# Shaping an antibody Fv against a TusA family sulfurtransferase

The target is a sulfurtransferase TusA family protein: MSDIRPVEFDWSDECIDEADLQAIVDAYLRSDRERKDALCAAAGIAYIADTRGLRCPFPVREMRSVLISMSYGDKIVLLTDDPVAKIDIPHAVMEDSNYLRVRIGIETAEVFLIEKS

The starting Fv, with its heavy chain (HC) and light chain (LC) each numbered sequentially: VH: DVQLQESGPSLVKPSQTLSLTCSVTGDSVKTNAWSWIRKFPGNRLEYMGYVDQLDRTVYNPSLKSRISITRDTSKNQYYLDLNSVTTEDTATYYCANVVLEYWGQGTLVTVSA VL: DIVLTQSPATLSVTPGNSVSLSCRASQSVETVLHWYQQKSHESPRLLIKFAKQLQSGIPSRFSGSGSGTDFTLSINSVETEDFGMYFCQQRYTENATFGGGTKLEIK

Folding the sequences together gives this model.
């Protein structure tokens, strides 16, 4: 399901799609803090874990440490450029009984949207 | 909805093991992760550790070989064991869910001869 | 270990005035910093997660700001029910640590 719901500015209880995640990541990468914060708030994203440059096991470790702080339904965006983490992140999400909601690739990273369950 | 209640002794002698129980209602010990925290005289808080739904544990390094957090999912309870206590372990002990949104009332444990 | 230093240790305020409480980390915790209130004879209450995300049921006079190493909890127009202890906590690392607390008391 890739369609944006009719109420575009209230994402907290709606499906977030690949285009929504792309917009958040673009704002983050441009250092557009105000837009990034607004988009994250609308989407219920508590944190952006930018683990680019880190290698196994550190991307999974950071994800798990941050997820501990998150309430049911909170979301985290994770960026990684480690080939091993691209495989390990989906596995760890499932092992921990969380949800991998969206996954996109960008030039510099793989990006995951993960929901705490 | 979620309620946590600590139980156990209020007085423990030095060198003994401090053992506390947390009884959980309104949520499942089996499917979630659960913490112990303590507050010392003088209002200092210390995060002691947690146990998760896969029985994995993370402990405060300062407590490392002395602490054990375990659970009994059939009773919907989890436990703190702190070995070899000294008077410096005198504190109010709290159980809480891992995100620290729901806390027990706290139980004062005094370590004294 | 990441050390969190809260200042001031005690803050006296007349109800109706606004205050800011500081928490400084010994190294970056990004935005994984949380604020708790503890009143006398009560358990801690979570106020703010991830530096600035106000929790459900917490009055809007509370707000948080900061990232990296310097964080602030602000209370606009302090009410008598706000007096008590305030703690920051980082969970960026597995060894979660609390600050030493700030006591907010009536002037």
């Amino acid at each position: 399901m890739s369609d944006i719901r009719p109420v575009e500015f209230d994402w907290s209880d709606e499906c977030i799609d690949e285009a929504d995640l792309q917009a958040i990541v673009d704002a983050y990468l441009r250092s557009d803090r105000e837009r990034k914060d607004a988009l994250c708030a609308a989407a219920g994203i508590a944190y952006i874990a930018d683990t680019r440059g880190l290698r196994c096991p550190f991307p999974v470790r950071e994800m798990r440490s941050v997820l501990i702080s998150m309430s049911y339904g909170d979301k985290i965006v994770l960026l990684t450029d480690d080939p091993v983490a691209k495989i390990d992140i989906p596995h760890a999400v499932m092992e921990d009984s969380n949800y991998l909601r969206v996954r996109i690739g960008i030039e510099t990273a793989e990006v995951f949207l993960i929901e705490k369950s | 909805d979620v309620q946590l209640q600590e139980s156990g002794p209020s007085l423990v002698k030095p060198s003994q093991t401090l053992s506390l129980t947390c009884s959980v209602t309104g949520d499942s010990v089996k499917t979630n992760a659960w913490s112990w925290i303590r507050k010392f005289p003088g209002n200092r808080l210390e995060y002691m550790g947690y146990v998760d739904q896969l029985d994995r544990t993370v402990y405060n390094p300062s407590l490392k070989s002395r602490i054990s957090i375990t659970r009994d999912t059939s009773k919907n309870q989890y436990y703190l064991d702190l070995n070899s206590v000294t008077t410096e372990d005198t504190a109010t002990y709290y159980c809480a869910n891992v995100v620290l949104e729901y806390w027990g009332q706290g139980t004062l444990v005094t370590v004294s001869a | 270990d990441i050390v969190l230093t809260q200042s001031p240790a005690t803050l006296s305020v007349t109800p109706g005035n606004s205050v800011s409480l500081s928490c400084r980390a010994s190294q970056s915790v990004e935005t994984v910093l949380h604020w708790y209130q503890q009143k006398s004879h009560e358990s801690p209450r979570l106020l703010i997660k991830f530096a600035k995300q106000l929790q459900s049921g917490i009055p809007s006079r509370f707000s948080g700001s900061g990232s990296g190493t310097d964080f602030t909890l602000s209370i606009n127009s302090v009410e008598t029910e706000d007096f008590g202890m305030y703690f920051c906590q980082q969970r960026y690392t597995e060894n979660a640590t609390f600050g030493g607390g700030t006591k907010l008391e009536i002037k």

Nothing here comes from the lab: the structures are computed, and every effect is judged from a prediction of the interface.

## The light chain around target Ser69

What happens when H34V puts a small hydrophobic side chain in the first LC binding loop?

The substitution is predicted to be helpful, and it enters the working design. LC His34 hydrogen-bonds to target Ser69 and rests against it, whereas valine has no lasting contact with the target. LC Phe50 also loses touch with that serine. These losses do not explain the improvement, though a smaller residue may let its neighbours settle more comfortably.

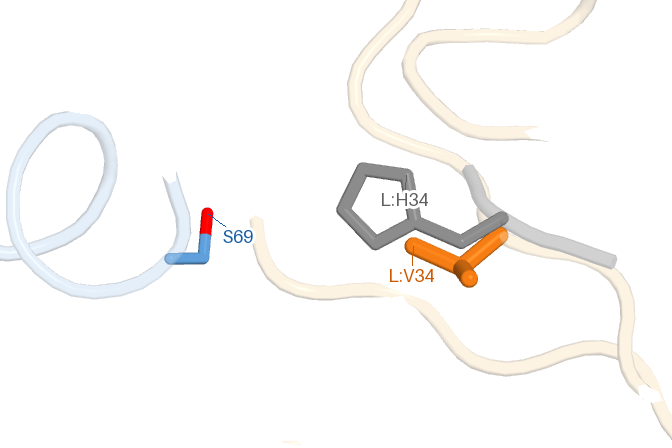
LC H34V beside target Ser69, with the old side chain in gray, the new one in orange and the target in blue. The close-ups each come from a single predicted structure, whose polar contacts are dashed; a bond that most other predictions lack is treated as absent in the text.

In the third LC loop, how does R91H fare?

It is predicted to be very harmful. LC Arg91 lies against target Ser69 and hydrogen-bonds through its backbone to target Ser65. With histidine, the Fv can no longer be placed reliably on the target. Histidine has the same backbone groups, so the likely cause is its shorter, stiffer and mostly neutral side chain.

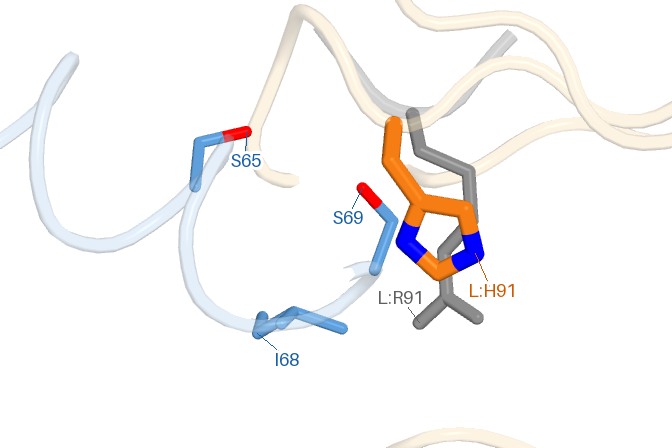
LC R91H with target Ser65, Ile68 and Ser69.

What follows from F50L, which trades an aromatic ring for a branched chain in the second LC loop?

The predicted effect is severely harmful. LC Phe50 spans a largely hydrophobic patch formed by target Ala46, Tyr47, Val66 and Met70, and the leucine variant yields no trustworthy complex. Since leucine is also hydrophobic, the patch probably needs the breadth and flatness of the ring.

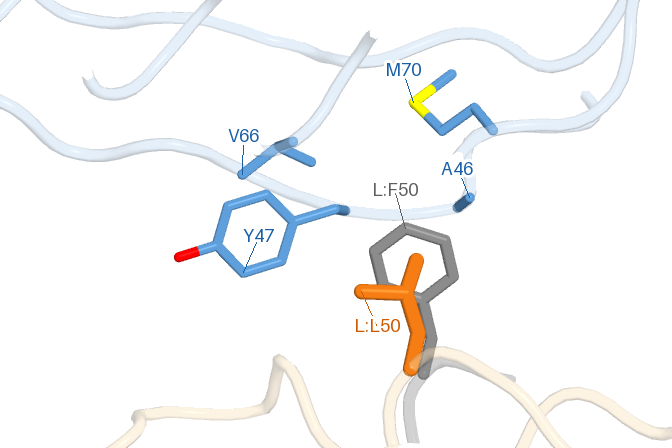
LC F50L, overlaid on the earlier design's pose, with target Ala46, Tyr47, Val66 and Met70.

How does the design respond to Y92I in the third LC loop?

This step is predicted to be harmful. Like the tyrosine, LC Ile92 sits against target Glu62 and makes a backbone hydrogen bond to target Ser65. Farther away, LC Lys52 gains packing against target Asp37, while LC Gln53 loses its packing against target Ala46. The local contacts survive, so the cost may come from a subtle shift in how the light chain sits.

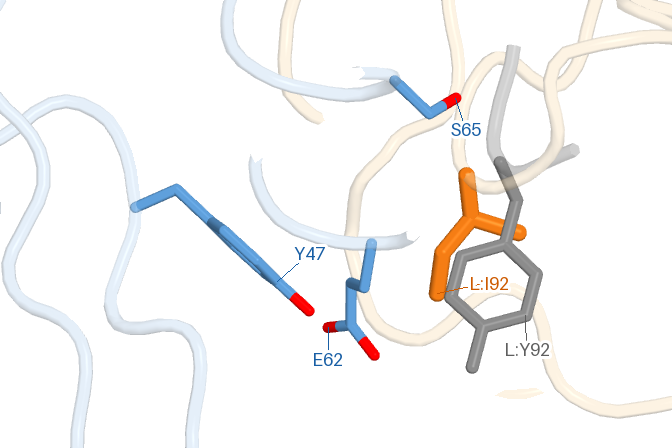
LC Y92I with target Tyr47, Glu62 and Ser65.

## The heavy chain beside target Glu95

What does L54P do in the second HC loop?

Proline is predicted to be harmful here. HC Leu54 leans on target Glu95, presumably on the nonpolar stem of its side chain, while proline keeps no regular contact. HC Ala33 now meets target Ile68, and HC Gln53 gains a hydrogen bond to target Ser97, but these do not compensate. Both the lost packing and proline's constraint on the backbone could contribute.

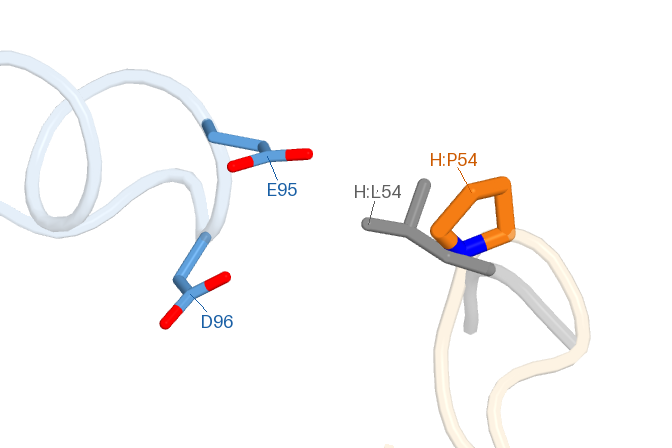
HC L54P with target Glu95 and Asp96.

## The third LC loop and target Ser65

LC E94Q removes a negative charge with little change in shape. What is the result?

The substitution is predicted to be highly harmful, leaving the arrangement of the complex uncertain. LC Glu94 only grazes target Arg61 and Ser65, so direct contacts hardly account for an effect this large. One possibility is that its charge attracts the target arginine from a distance. Another is that glutamate helps maintain the loop's shape.

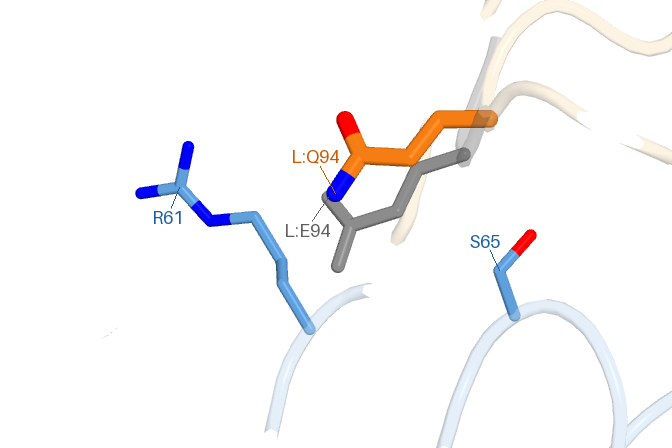
LC E94Q with target Arg61 and Ser65.

What about adding a negative charge to this loop with LC Y92D?

That is predicted to be very harmful. The variant has no dependable binding geometry to replace the packing of LC Tyr92 on target Glu62 and its backbone bond to target Ser65. Aspartate removes bulk and would bring a negative charge near the target glutamate. Repulsion could explain why it costs more than the neutral isoleucine does.

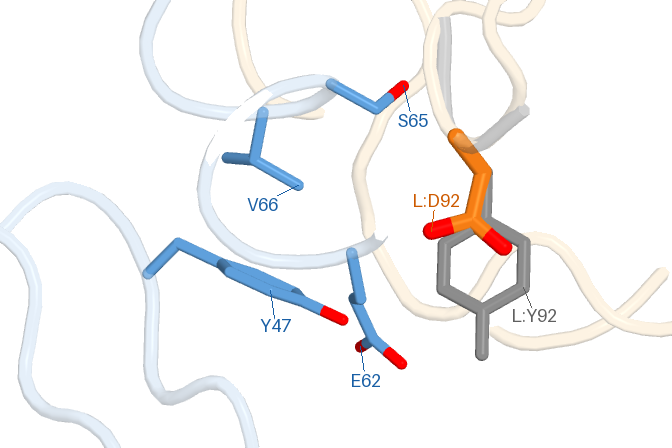
LC Y92D, overlaid on the earlier design's pose, with target Tyr47, Glu62, Ser65 and Val66.

How do LC R91V and LC Y92I behave together?

The pair is predicted to be strongly harmful. In the working design, LC Arg91 and Tyr92 both bond to target Ser65 through the backbone while resting on target Ser69 and Glu62, respectively. With branched hydrophobic residues in their place, no convincing complex emerges. Y92I alone is less damaging, which suggests that replacing the arginine adds to the harm.

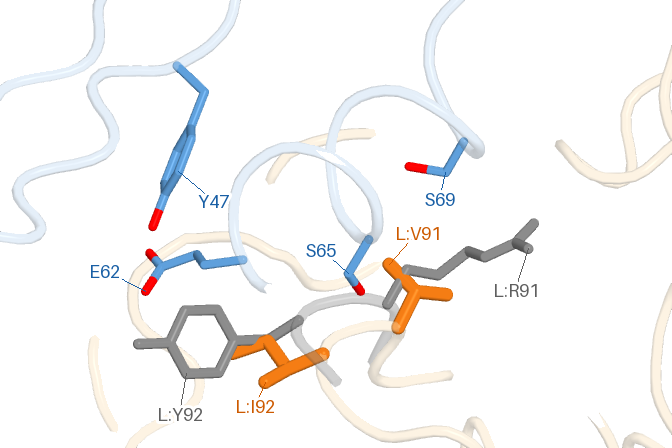
LC R91V and Y92I, overlaid on the earlier design's pose, with target Tyr47, Glu62, Ser65 and Ser69.

## The third HC loop and the second LC loop

Suppose HC V98G removes a side chain while LC Q53I makes a polar position hydrophobic. How does the design fare?

The combination is predicted to be helpful, and both substitutions join LC H34V in the working design. HC Val98 presses against target Ile68. Glycine only brushes that residue and target Ser69, but HC Ala33 now packs against target Ile68. LC Ile53 keeps the packing on target Ala46 while giving up glutamine's hydrogen bond to that residue's backbone.

Glycine may make room for the heavy chain to settle differently, and isoleucine may suit the nonpolar alanine. Because they arrive together, neither can take the credit alone.

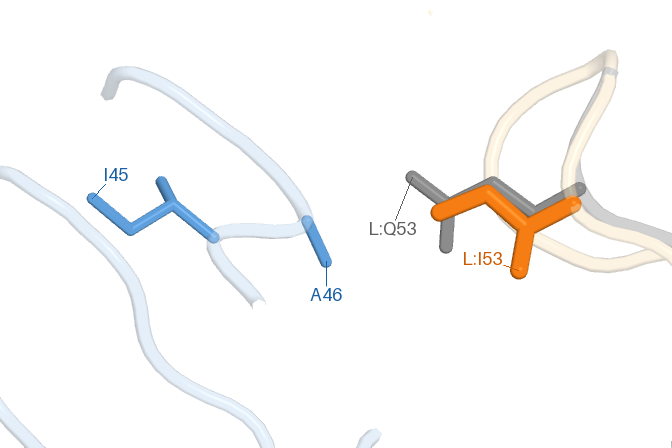
LC Q53I with target Ile45 and Ala46.

Next door, LC K52R exchanges one positive residue for another. What is the effect?

It is predicted to be harmful, so lysine stays. LC Lys52 forms a salt bridge with target Asp37, whereas arginine makes only glancing contact there. The charge is unchanged, which points to geometry: arginine's longer side chain and broad tip may not line up with the carboxylate.

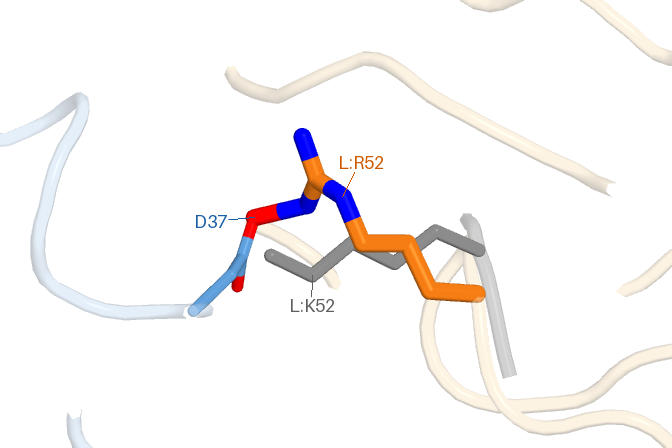
LC K52R with target Asp37.

## Along the target helix from Glu62 to Ser69

What comes of pairing HC Y50L with LC R91G?

Together they are predicted to be severely harmful. HC Tyr50 normally covers target Ile68, and LC Arg91 engages target Ser65 and Ser69, but the variant cannot be positioned with confidence. Both substitutions take bulk away from the same helix, and glycine may also loosen the LC loop. Their shares cannot be separated, so this step does not establish that HC Tyr50 is essential.

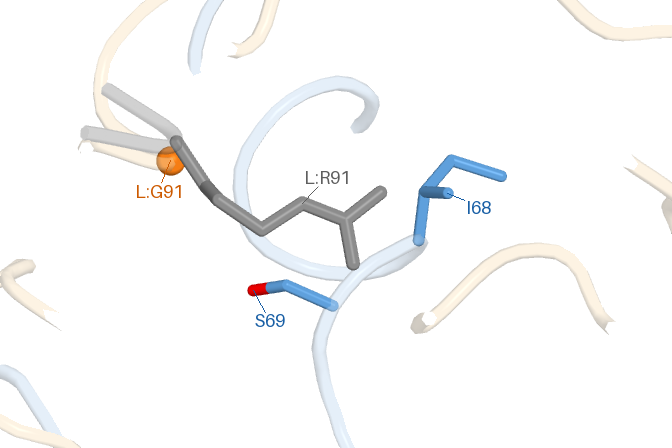
LC R91G, overlaid on the earlier design's pose, with target Ile68 and Ser69.

How does LC Y92D fare now that the working design includes HC Gly98 and LC Ile53?

Again it is predicted to be very harmful. LC Tyr92 still contacts target Glu62 and Ser65 in this background, and aspartate again leaves the complex poorly defined. The repeat supports a local cause, such as lost bulk or charge repulsion, that the changes elsewhere do not relieve.

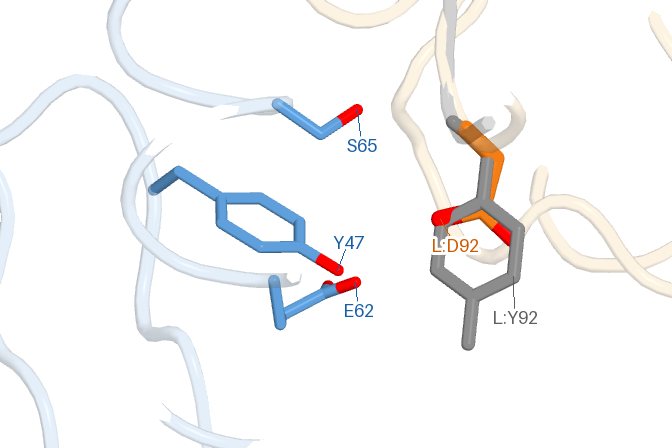
LC Y92D with target Tyr47, Glu62 and Ser65.

What happens when V32M lengthens a hydrophobic side chain in the first LC loop?

Methionine is predicted to be highly harmful. LC Val32 nestles against target Tyr47 and Val66, on the patch that LC Phe50 also uses, and the variant has no reliable placement. The space probably suits a compact residue, with methionine crowding either the target or the neighbouring loops.

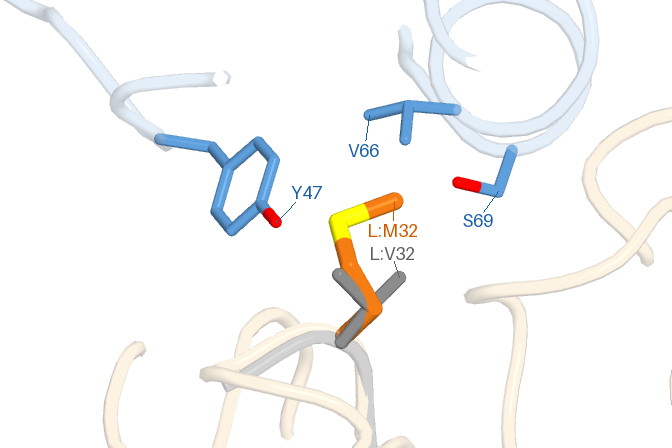
LC V32M, overlaid on the earlier design's pose, with target Tyr47, Val66 and Ser69.

What if LC R91L accompanies LC Y92D?

The predicted outcome is strongly harmful. The backbone bonds from LC Arg91 and Tyr92 to target Ser65, and their packing on target Ser69 and Glu62, give way to an uncertain complex. Y92D is already very damaging alone, so the step says little about leucine except that it offers no rescue.

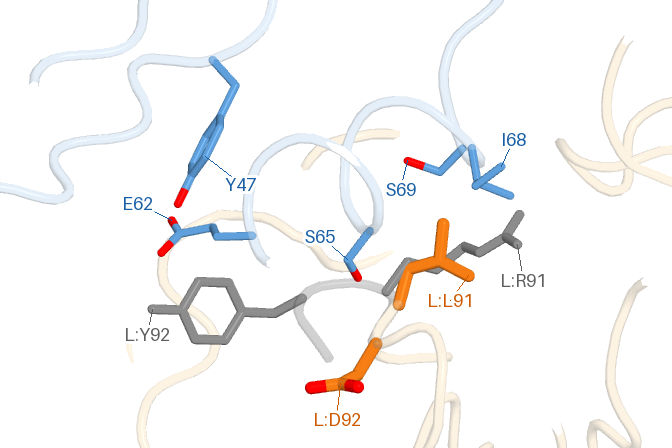
LC R91L and Y92D, overlaid on the earlier design's pose, with target Tyr47, Glu62, Ser65, Ile68 and Ser69.

## The HC loops at target Ile68 and Glu95

In the third HC loop, what does trimming a side chain with V99A do?

The substitution is predicted to be helpful and is carried into the working design. Just before this step, HC Val99 rests on target Ser69. Alanine keeps that contact and adds a hydrogen bond between its own backbone and that of target Ile68. HC Glu101 also packs against target Ser71 and recovers a hydrogen bond to it seen in the starting design. The smaller side chain plausibly lets the loop approach closely enough for these polar groups to pair.

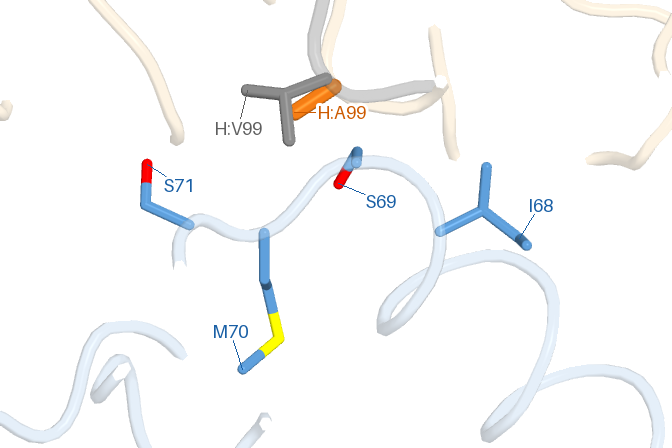
HC V99A with target Ile68, Ser69, Met70 and Ser71.

In the second HC loop, L54I moves the branch point of the side chain. What follows?

This is predicted to be harmless but no real gain, so the working design keeps leucine. HC Ile54 lies against target Glu95 as leucine does, and HC Arg56 picks up packing against target Arg64. Set beside the proline result, this suggests that the position tolerates a different shape if the side chain still reaches the target and the backbone is not locked.

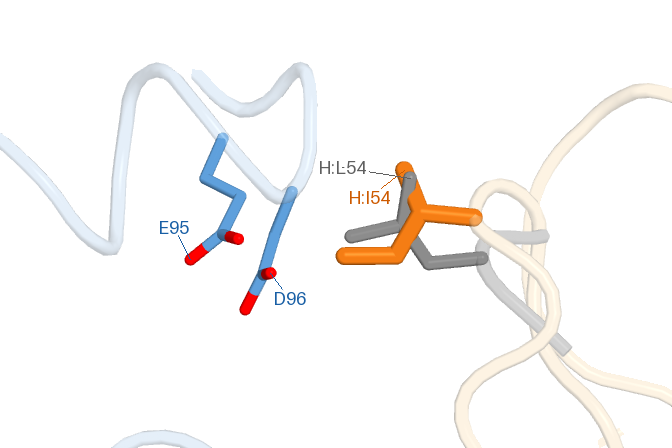
HC L54I with target Glu95 and Asp96.

## The whole interface

The best design carries LC H34V, LC Q53I, HC V98G and HC V99A. It is predicted to be far better than the starting Fv, and its interface is modelled with confidence.

Its sequence is: VH: DVQLQESGPSLVKPSQTLSLTCSVTGDSVKTNAWSWIRKFPGNRLEYMGYVDQLDRTVYNPSLKSRISITRDTSKNQYYLDLNSVTTEDTATYYCANGALEYWGQGTLVTVSA VL: DIVLTQSPATLSVTPGNSVSLSCRASQSVETVLVWYQQKSHESPRLLIKFAKILQSGIPSRFSGSGSGTDFTLSINSVETEDFGMYFCQQRYTENATFGGGTKLEIK

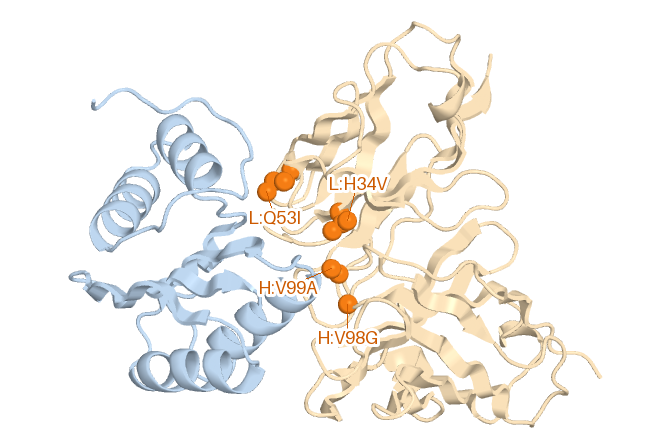
The final complex, with the target in pale blue, the binder in pale orange and the side chains that differ from the start as orange spheres.

On the target's hydrophobic patch of Ala46, Tyr47, Val66 and Met70, the predictions favor an aromatic ring at LC position 50 and a compact valine at LC position 32. Along the target helix, they favor keeping LC Arg91 and Tyr92, whose backbones bond to target Ser65, together with the nearby negative charge of LC Glu94.

Near target Ile68 and Ser69, they favor small residues: valine at LC position 34, alanine at HC position 99, and glycine at HC position 98, the last supported only in combination with LC Ile53. At the edges, they favor LC Lys52 opposite target Asp37 and a branched hydrophobic residue at HC position 54 against target Glu95.

Other modelled contacts come from residues never changed on their own. HC Ala33 and Tyr50 meet target Ile68, LC Lys49 and HC Glu101 bond to target Ser71, and HC Arg56 forms a salt bridge with target Asp96.

The predictions argue against replacing the rings of LC Phe50 or Tyr92, exchanging LC Arg91, lengthening LC Val32 or Lys52, neutralizing LC Glu94, putting proline at HC position 54, or placing an acidic side chain opposite target Glu62.